# Designing a minibinder for an anti-sigma factor antagonist

The target is an anti-sigma factor antagonist from unclassified Chloroflexota.

Target sequence: MATAGERLKVRSADGAAIIDLPSEVDATTETVLRDAYVGAAAATRTIAFNFGGVEYINSTGIAVIVGILARARADGHVVRAFGLSDHYREIFQITRLSDFMAIFPSESSALGPR

Starting binder: SNPSDIEKEAEKIVDEVLDVNGGKFSEEDRQMLKDAIKEFAKIFDSEQFREFLRLLVEVLKEFKQ

Computed backbone of the complex, before any changes:
């Protein structure tokens, strides 16, 4: 897999770090997503995951996401999500992943002024 | 597999994670993680769930340092 030498795009907006997730999220995503999280966590308390470009998440990709979310809570970071399809939003609500990261309908709402 | 086996596996994984991470997880966070794992067990087939749990443990152990 060629993703080991690539980095996920991490943006800064309104006091939060935004991690733009890749189109496929699976076990091969672990290193790049972990590195993006570590960089974002060093810079800000609020971290937002942009799922808008995500086409596919398999069981190992879920493990990567859940592991990072658990770590973020242990480290005291606030994690938010936006860009979820209706399908993944329902899955994350049913599985209670939404307890680890608040789900918003848009980037602007996830970064909301107050 | 039956619900009792799935629950026992989830509890074992949560306990292993807490031991590795030196108790950083609150009791509330521990319960949230266990609940999420049990819900994903309902969505994944047996092989998917095994891979999910194995990788979850690997990811959490890498954050211990």
């Amino acid at each position: 897999m060629a993703t080991a030498g690539e980095r996920l795009k991490v943006r800064s907006a309104d006091g939060a770090a935004i991690i733009d997730l890749p189109s496929e999220v699976d076990a091969t995503t672990e290193t790049v997503l972990r590195d993006a999280y570590v960089g974002a966590a060093a810079a800000t308390r609020t971290i937002a995951f942009n799922f808008g470009g995500v086409e596919y998440i398999n069981s190992t990709g879920i493990a990567v996401i859940v592991g990072i979310l658990a770590r973020a809570r242990a480290d005291g970071h606030v994690v938010r999500a936006f860009g979820l399809s209706d399908h993944y939003r329902e899955i994350f609500q049913i599985t209670r992943l939404s307890d680890f990261m608040a789900i918003f309908p848009s980037e602007s709402s996830a970064l909301g002024p107050r | 597999s039956n619900p009792s086996d799935i629950e026992k596996e989830a509890e074992k994984i949560v306990d292993e994670v807490l031991d590795v991470n030196g108790g950083k997880f609150s009791e509330e966070d521990r319960q949230m993680l266990k609940d999420a794992i049990k819900e994903f067990a309902k969505i994944f087939d047996s092989e998917q769930f095994r891979e999910f749990l194995r990788l979850l443990v690997e990811v959490l152990k890498e954050f211990k340092q």

All structures and outcomes here are computed, and none has been tested experimentally.

## Trial 1: F40M/F63W

The binder's Phe40 rests against the target's Ile62, Thr95 and Leu97, and its Phe63 against Arg34, Tyr37, Ile68 and Arg71. Replacing both is predicted to be harmful, so the starting design remains the parent. Met40 adds the target's Val66 and Trp63 adds Val38, while the binder's Val59 loses the target's Val64. These contacts do not clearly explain the setback.

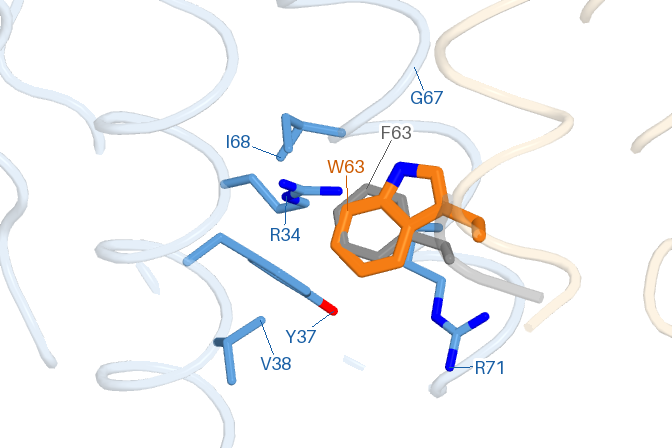
F63W beside the target's Arg34, Tyr37, Val38, Ile68 and Arg71, with the old side chain gray, the new one orange and target residues blue. Throughout, dashed lines are the polar contacts of just the one model drawn; the discussion ignores those that don't recur across predictions.

## Trial 2: F25Y/L55Q/L60I

The binder's loop residue Phe25 lies on the target's Ala70 and Ala74. In helix 3, Leu55 meets the target's Ala27, Thr60 and Ala63, and Leu60 meets Gly67. The combination is predicted to be helpful and becomes the parent.

Tyr25 extends to the target's Arg71, while Ile60 has no lasting contact. Gln55 keeps leucine's partners, adds Val64 and hydrogen-bonds to Glu30. An amide plausibly suits this partly polar patch, though the credit is shared.

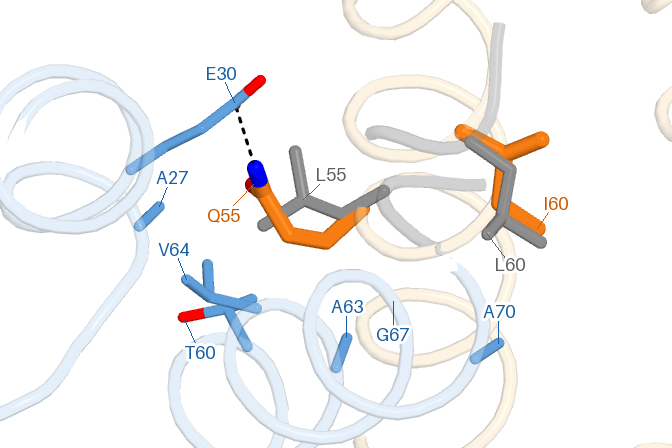
L55Q and L60I with the target's Ala27, Glu30, Thr60, Ala63, Val64 and Gly67.

## Trial 3: L33W/E51L

The binder's Leu33 only grazes the target's Val66, Ala70 and Phe100, as Glu51 does Ser59 and Thr60. These changes are predicted to be very harmful and are dropped. Trp33 engages leucine's neighbors more fully and adds Leu69, Leu51 stays marginal, and the binder's Lys24 loses the target's Arg71 and Ala74. The bulky indole may displace the binder's loop.

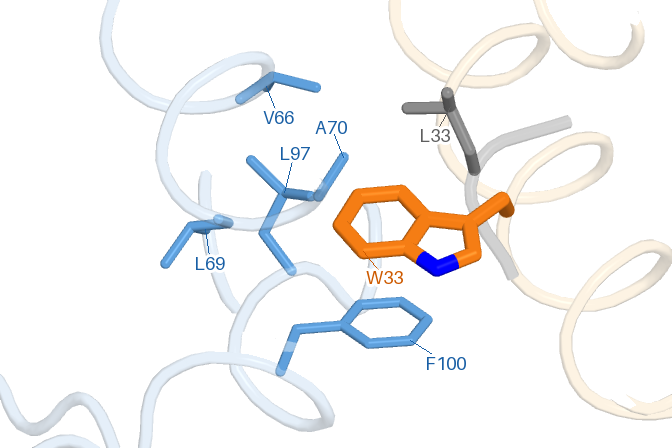
L33W with the target's Val66, Leu69, Ala70 and Phe100.

## Trial 4: D29E/F40R/Q55A

The binder's Asp29 forms a salt bridge with the target's Arg73, Phe40 covers the Ile62/Leu97 patch, and Gln55 bonds to Glu30. The prediction is that changing all three is very harmful, and the parent stays. The variant cannot be placed reliably, so its contacts are unknown. Putting a charge on a hydrophobic patch and trimming the glutamine are both plausible costs.

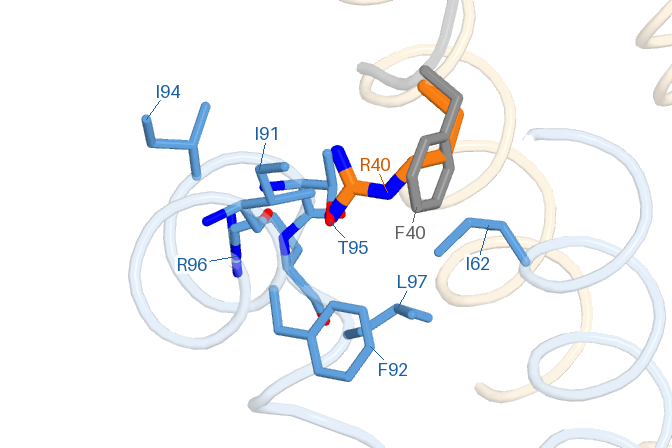
F40R, with the variant laid onto the parent's pose, near the target's Ile62, Thr95 and Leu97.

## Trial 5: A36G/F40Y/F52I

The binder's Ala36 brushes the target's Thr95, Leu97 and Phe100. Phe40 and Phe52 both touch the target's Ile62, with Phe52 also covering Ser59 and Ala63. This set is predicted to be very harmful and is discarded.

Tyr40 hydrogen-bonds to the target's Thr95 but loses Leu97, Ile52 loses Ile62, and Gly36 skims only Thr95. One polar bond probably cannot repay the lost packing, and glycine may loosen helix 2.

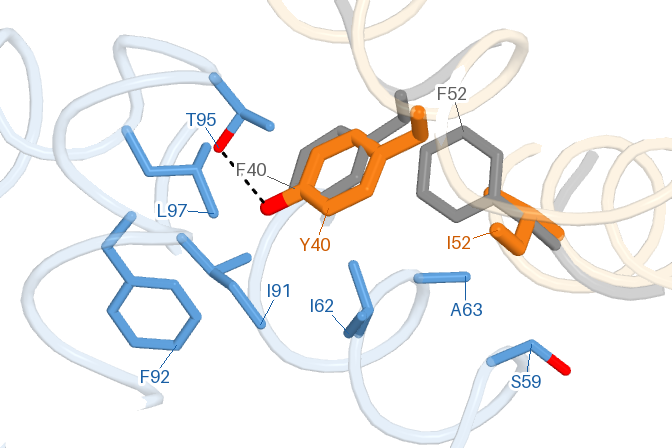
F40Y and F52I with the target's Ser59, Ile62, Ala63, Thr95 and Leu97.

## Trial 6: E28D/L33T/F63Y

The binder's Glu28 pairs with the target's Arg73, Leu33 sits lightly by Val66, and Phe63 lies between Tyr37 and Arg71. Together the changes are predicted to be very harmful, and none is kept. No dependable pose emerges. Threonine is more polar than leucine and less suited to a helix, which may matter, but any of the three could be responsible.

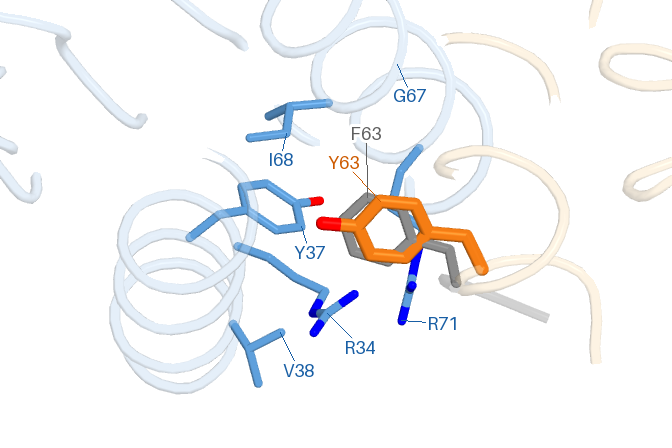
F63Y with the target's Arg34, Tyr37, Ile68 and Arg71.

## Trial 7: E28I/Q55D

Here the binder gives up Glu28, a partner of the target's Arg73, and Gln55, which spans Ala27 to Val64 and bonds to Glu30. The pair is predicted to be very harmful, leaving the parent in place. Ile28 finds no stable partner, and Asp55 retains only the target's Thr60, now with a hydrogen bond. Aspartate is probably too short, and its charge unwelcome near the target's Glu30.

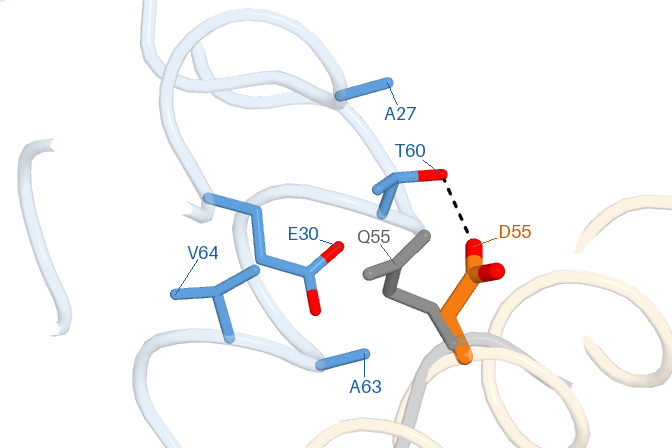
Q55D with the target's Ala27, Glu30, Thr60, Ala63 and Val64.

## Trial 8: F52W/E62L/F63W

Along the binder's helix 3, Phe52 touches the target's Ser59, Ile62 and Ala63, Glu62 touches Arg34, and Phe63 sits by Tyr37 and Ile68. The changes are predicted to be very harmful and are set aside.

Trp52 gains no partners, Leu62 makes only glancing contact, and Trp63 trades the target's Ile68 for Val38. The binder's Lys24 also loses its salt bridge to the target's Asp75. The larger rings may seat the helix less well.

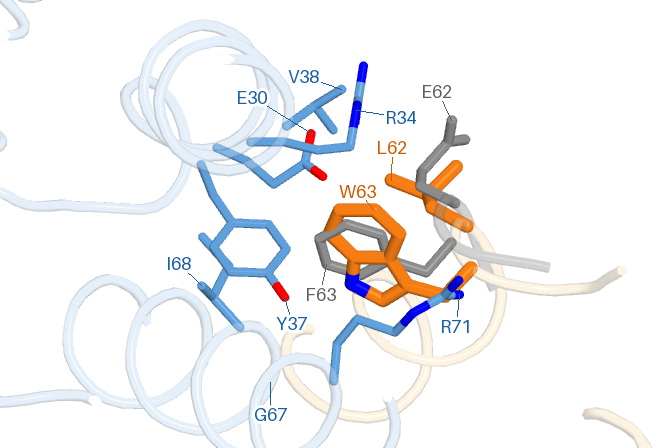
F63W and E62L with the target's Glu30, Arg34, Tyr37, Val38 and Ile68.

## Trial 9: Y25W/L33S/E62Q

The binder's Tyr25 covers the target's Ala70, Arg71 and Ala74, Leu33 lies near Val66, and Glu62 leans on Arg34. This variant is predicted to be very harmful, so the parent stands. Its placement is too uncertain to read contacts. As in trial 6, a small polar residue replaces Leu33, hinting that this leucine supports the binder's fold.

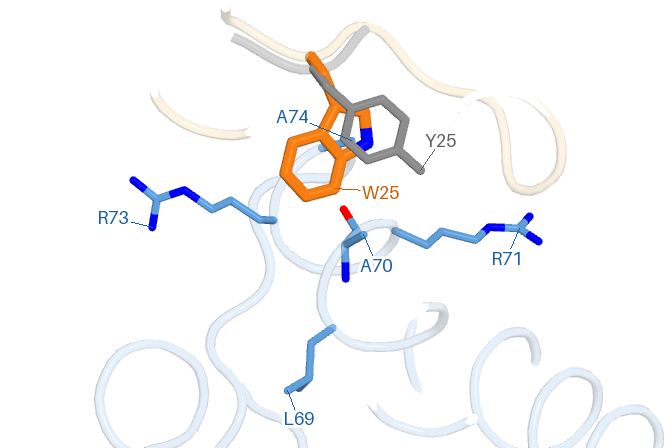
Y25W with the target's Ala70, Arg71, Arg73 and Ala74.

## Trial 10: M32W/E39R

In the binder's helix 2, Met32 touches the target's Arg73, Asp99 and Phe100, and Glu39 touches Thr95. The pair is predicted to be helpful and is carried forward as the parent.

Trp32 gives up the target's Asp99 but adds Leu69, Ala70 and Leu97. Arg39 keeps Thr95 and reaches the target's Arg96, despite their like charges. An indole filling a largely hydrophobic patch is the likelier explanation, although neither change is tried alone.

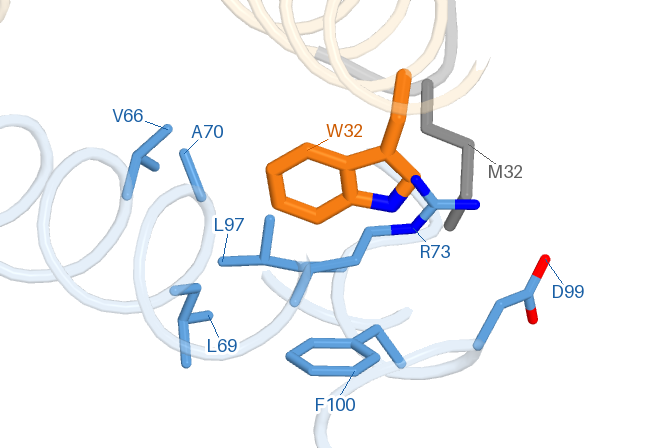
M32W with the target's Leu69, Ala70, Arg73, Leu97 and Phe100.

## Trial 11: Y25L/E58R/F63Y

The binder's Tyr25 and Phe63 both touch the target's Arg71, and its Glu58 sits near the like-charged Glu30. Changing them is predicted to be harmful, and the parent is retained.

Arg58 forms a salt bridge with the target's Glu30, but Leu25 loses Arg71. Tyr63 hydrogen-bonds to the target's Asp75 and abandons Arg34, Tyr37 and Ile68. Again, new polar bonds seem not to offset lost packing.

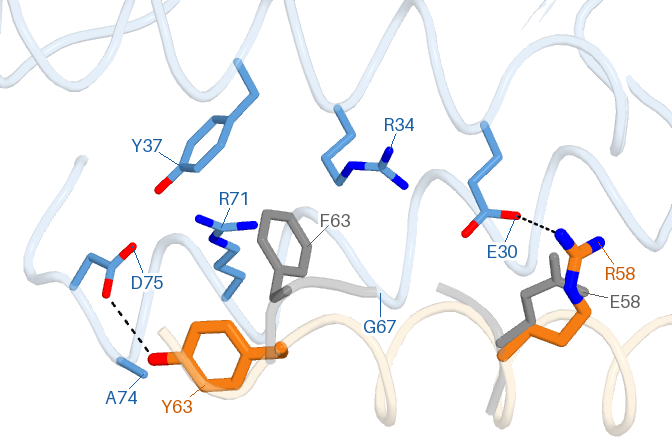
F63Y and E58R with the target's Glu30, Arg34, Tyr37, Arg71 and Asp75.

## Trial 12: N21F/V59T/E62A

The binder's Asn21 skims the target's Arg71, Val59 meets Glu30, Val64 and Gly67, and Glu62 forms a salt bridge with Arg34. This trio is predicted to be helpful and gives the new parent.

Phe21 remains peripheral, Thr59 keeps valine's partners, and Ala62 still touches the target's Arg34. The salt bridge goes, as does the bond from the binder's Gln55 to the target's Glu30. That glutamate also no longer sits close to the binder's Glu58, so reduced repulsion may contribute, but the contacts offer no firm explanation.

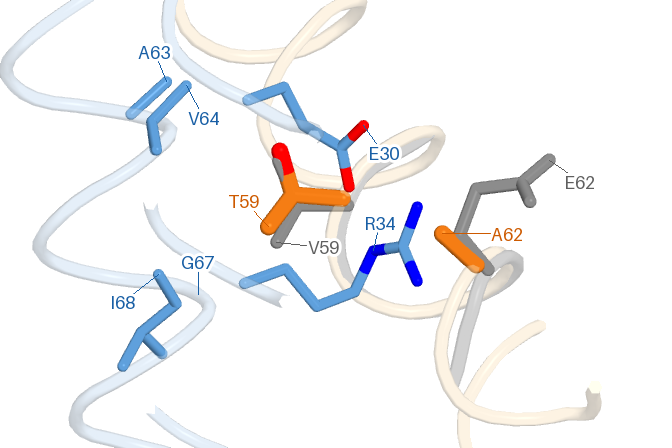
V59T and E62A with the target's Glu30, Arg34, Val64 and Gly67.

## Trial 13: D29I/D35E/F44L

The binder's Asp29 pairs with the target's Arg73 and touches Ala74, Asp35 has no regular partner, and Phe44 meets Ser59 and Ile62. The changes are predicted to be harmless but bring no gain, so the parent stays. Ile29 lies against the target's Ala70, Arg73, Ala74 and Phe100, Glu35 brushes Arg96, and Leu44 loses Ile62. Hydrophobic contact may compensate for the missing salt bridge.

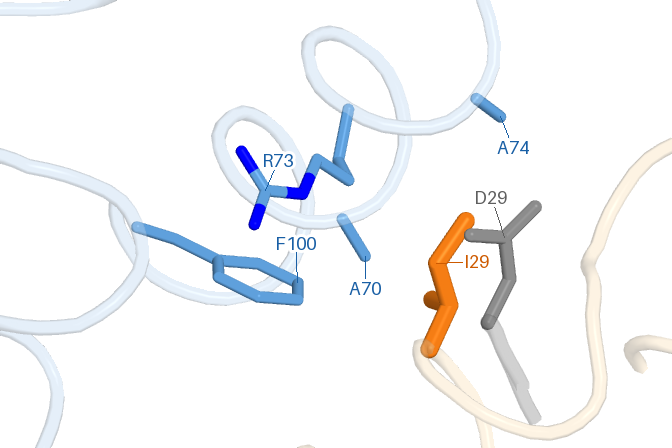
D29I with the target's Ala70, Arg73, Ala74 and Phe100.

## Trial 14: Q48S/Q55W/A62Y

The binder's Gln48 touches the target's Ser59, Gln55 spans Ala27, Thr60, Ala63 and Val64, and Ala62 meets Arg34. These changes are predicted to be very harmful and are not adopted.

Ser48 makes a backbone hydrogen bond with the target's Ser59, and Tyr62 stays on Arg34. Trp55 reaches the target's Glu30 but loses Ala63 and Val64. The indole may be too large to settle where glutamine fits.

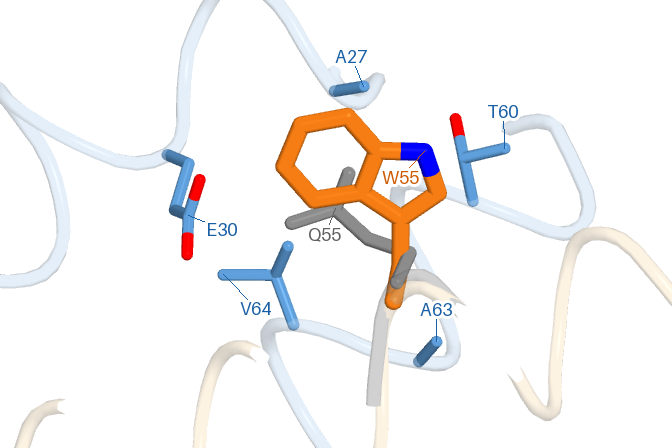
Q55W with the target's Ala27, Glu30, Thr60, Ala63 and Val64.

## Trial 15: W32E/F40Q/A62K

The binder's Trp32 and Phe40 cover the target's hydrophobic stretch from Ile62 to Phe100, while Ala62 sits by Arg34. Replacing them is predicted to be very harmful, and the parent is unchanged.

The binder shifts, leaving Glu32 without a steady partner and Gln40 only skimming the target. Lys62 pairs with the target's Glu30 but approaches the positive Arg34. Losing both aromatic anchors is the probable cause.

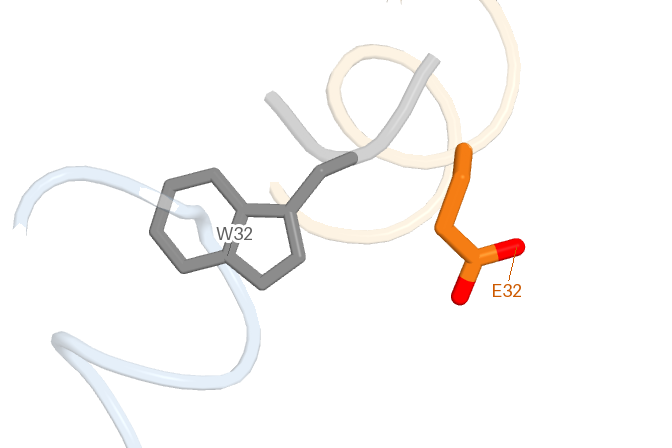
W32E, with the parent laid onto the new pose and no target residue close enough to draw.

## Trial 16: K24V/D29I/D35E

The binder's Lys24 touches the target's Arg71 and Ala74 and pairs with Asp75, Asp29 pairs with Arg73, and Asp35 is unengaged. The set is predicted to be harmless, with no advantage, and the parent is kept. Val24 only brushes the target's Ala74, while Ile29 and Glu35 behave as in trial 13. Both salt bridges appear dispensable, at least with isoleucine's added contacts.

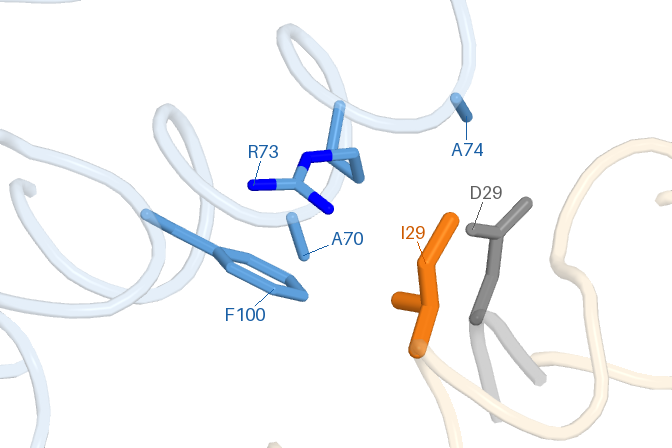
D29I with the target's Ala70, Arg73, Ala74 and Phe100.

## What this target wants from a binder

The best design comes from trial 12 and carries N21F/F25Y/M32W/E39R/L55Q/V59T/L60I/E62A. It is predicted to be far better than the start, with a confidently modelled interface.

Final binder: SNPSDIEKEAEKIVDEVLDVFGGKYSEEDRQWLKDAIKRFAKIFDSEQFREFLRQLVETIKAFKQ

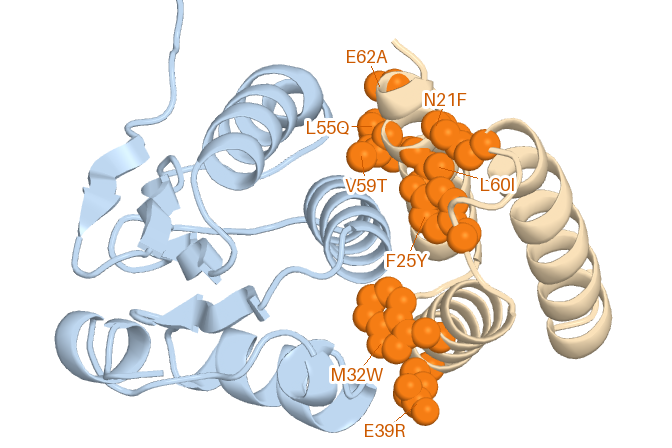
The final complex, with the target pale blue, the binder pale orange and side chains that differ from the start as orange spheres.

The predictions favor aromatic side chains along the target's exposed helical face. The binder's Trp32 covers the target's Leu69, Leu97 and Phe100, its Phe40 and Phe52 flank Ile62, and its Tyr25 lies over Ala70 and Ala74. The binder's Phe63 fits among the target's Tyr37, Ile68 and Arg71. Every variant replacing Phe40, Phe52 or Phe63 fares worse, though always alongside other changes.

Elsewhere on the binder, the predictions favor moderate size: leucine at 33, glutamine at 55, valine or threonine at 59 against the target's Gly67, and alanine at 62. Salt bridges from binder positions 24 and 29 look negotiable. They argue against polar residues at the hydrophobic anchors, tryptophan at 33, 55 or 63, and giving up packing for a hydrogen bond or charge pair.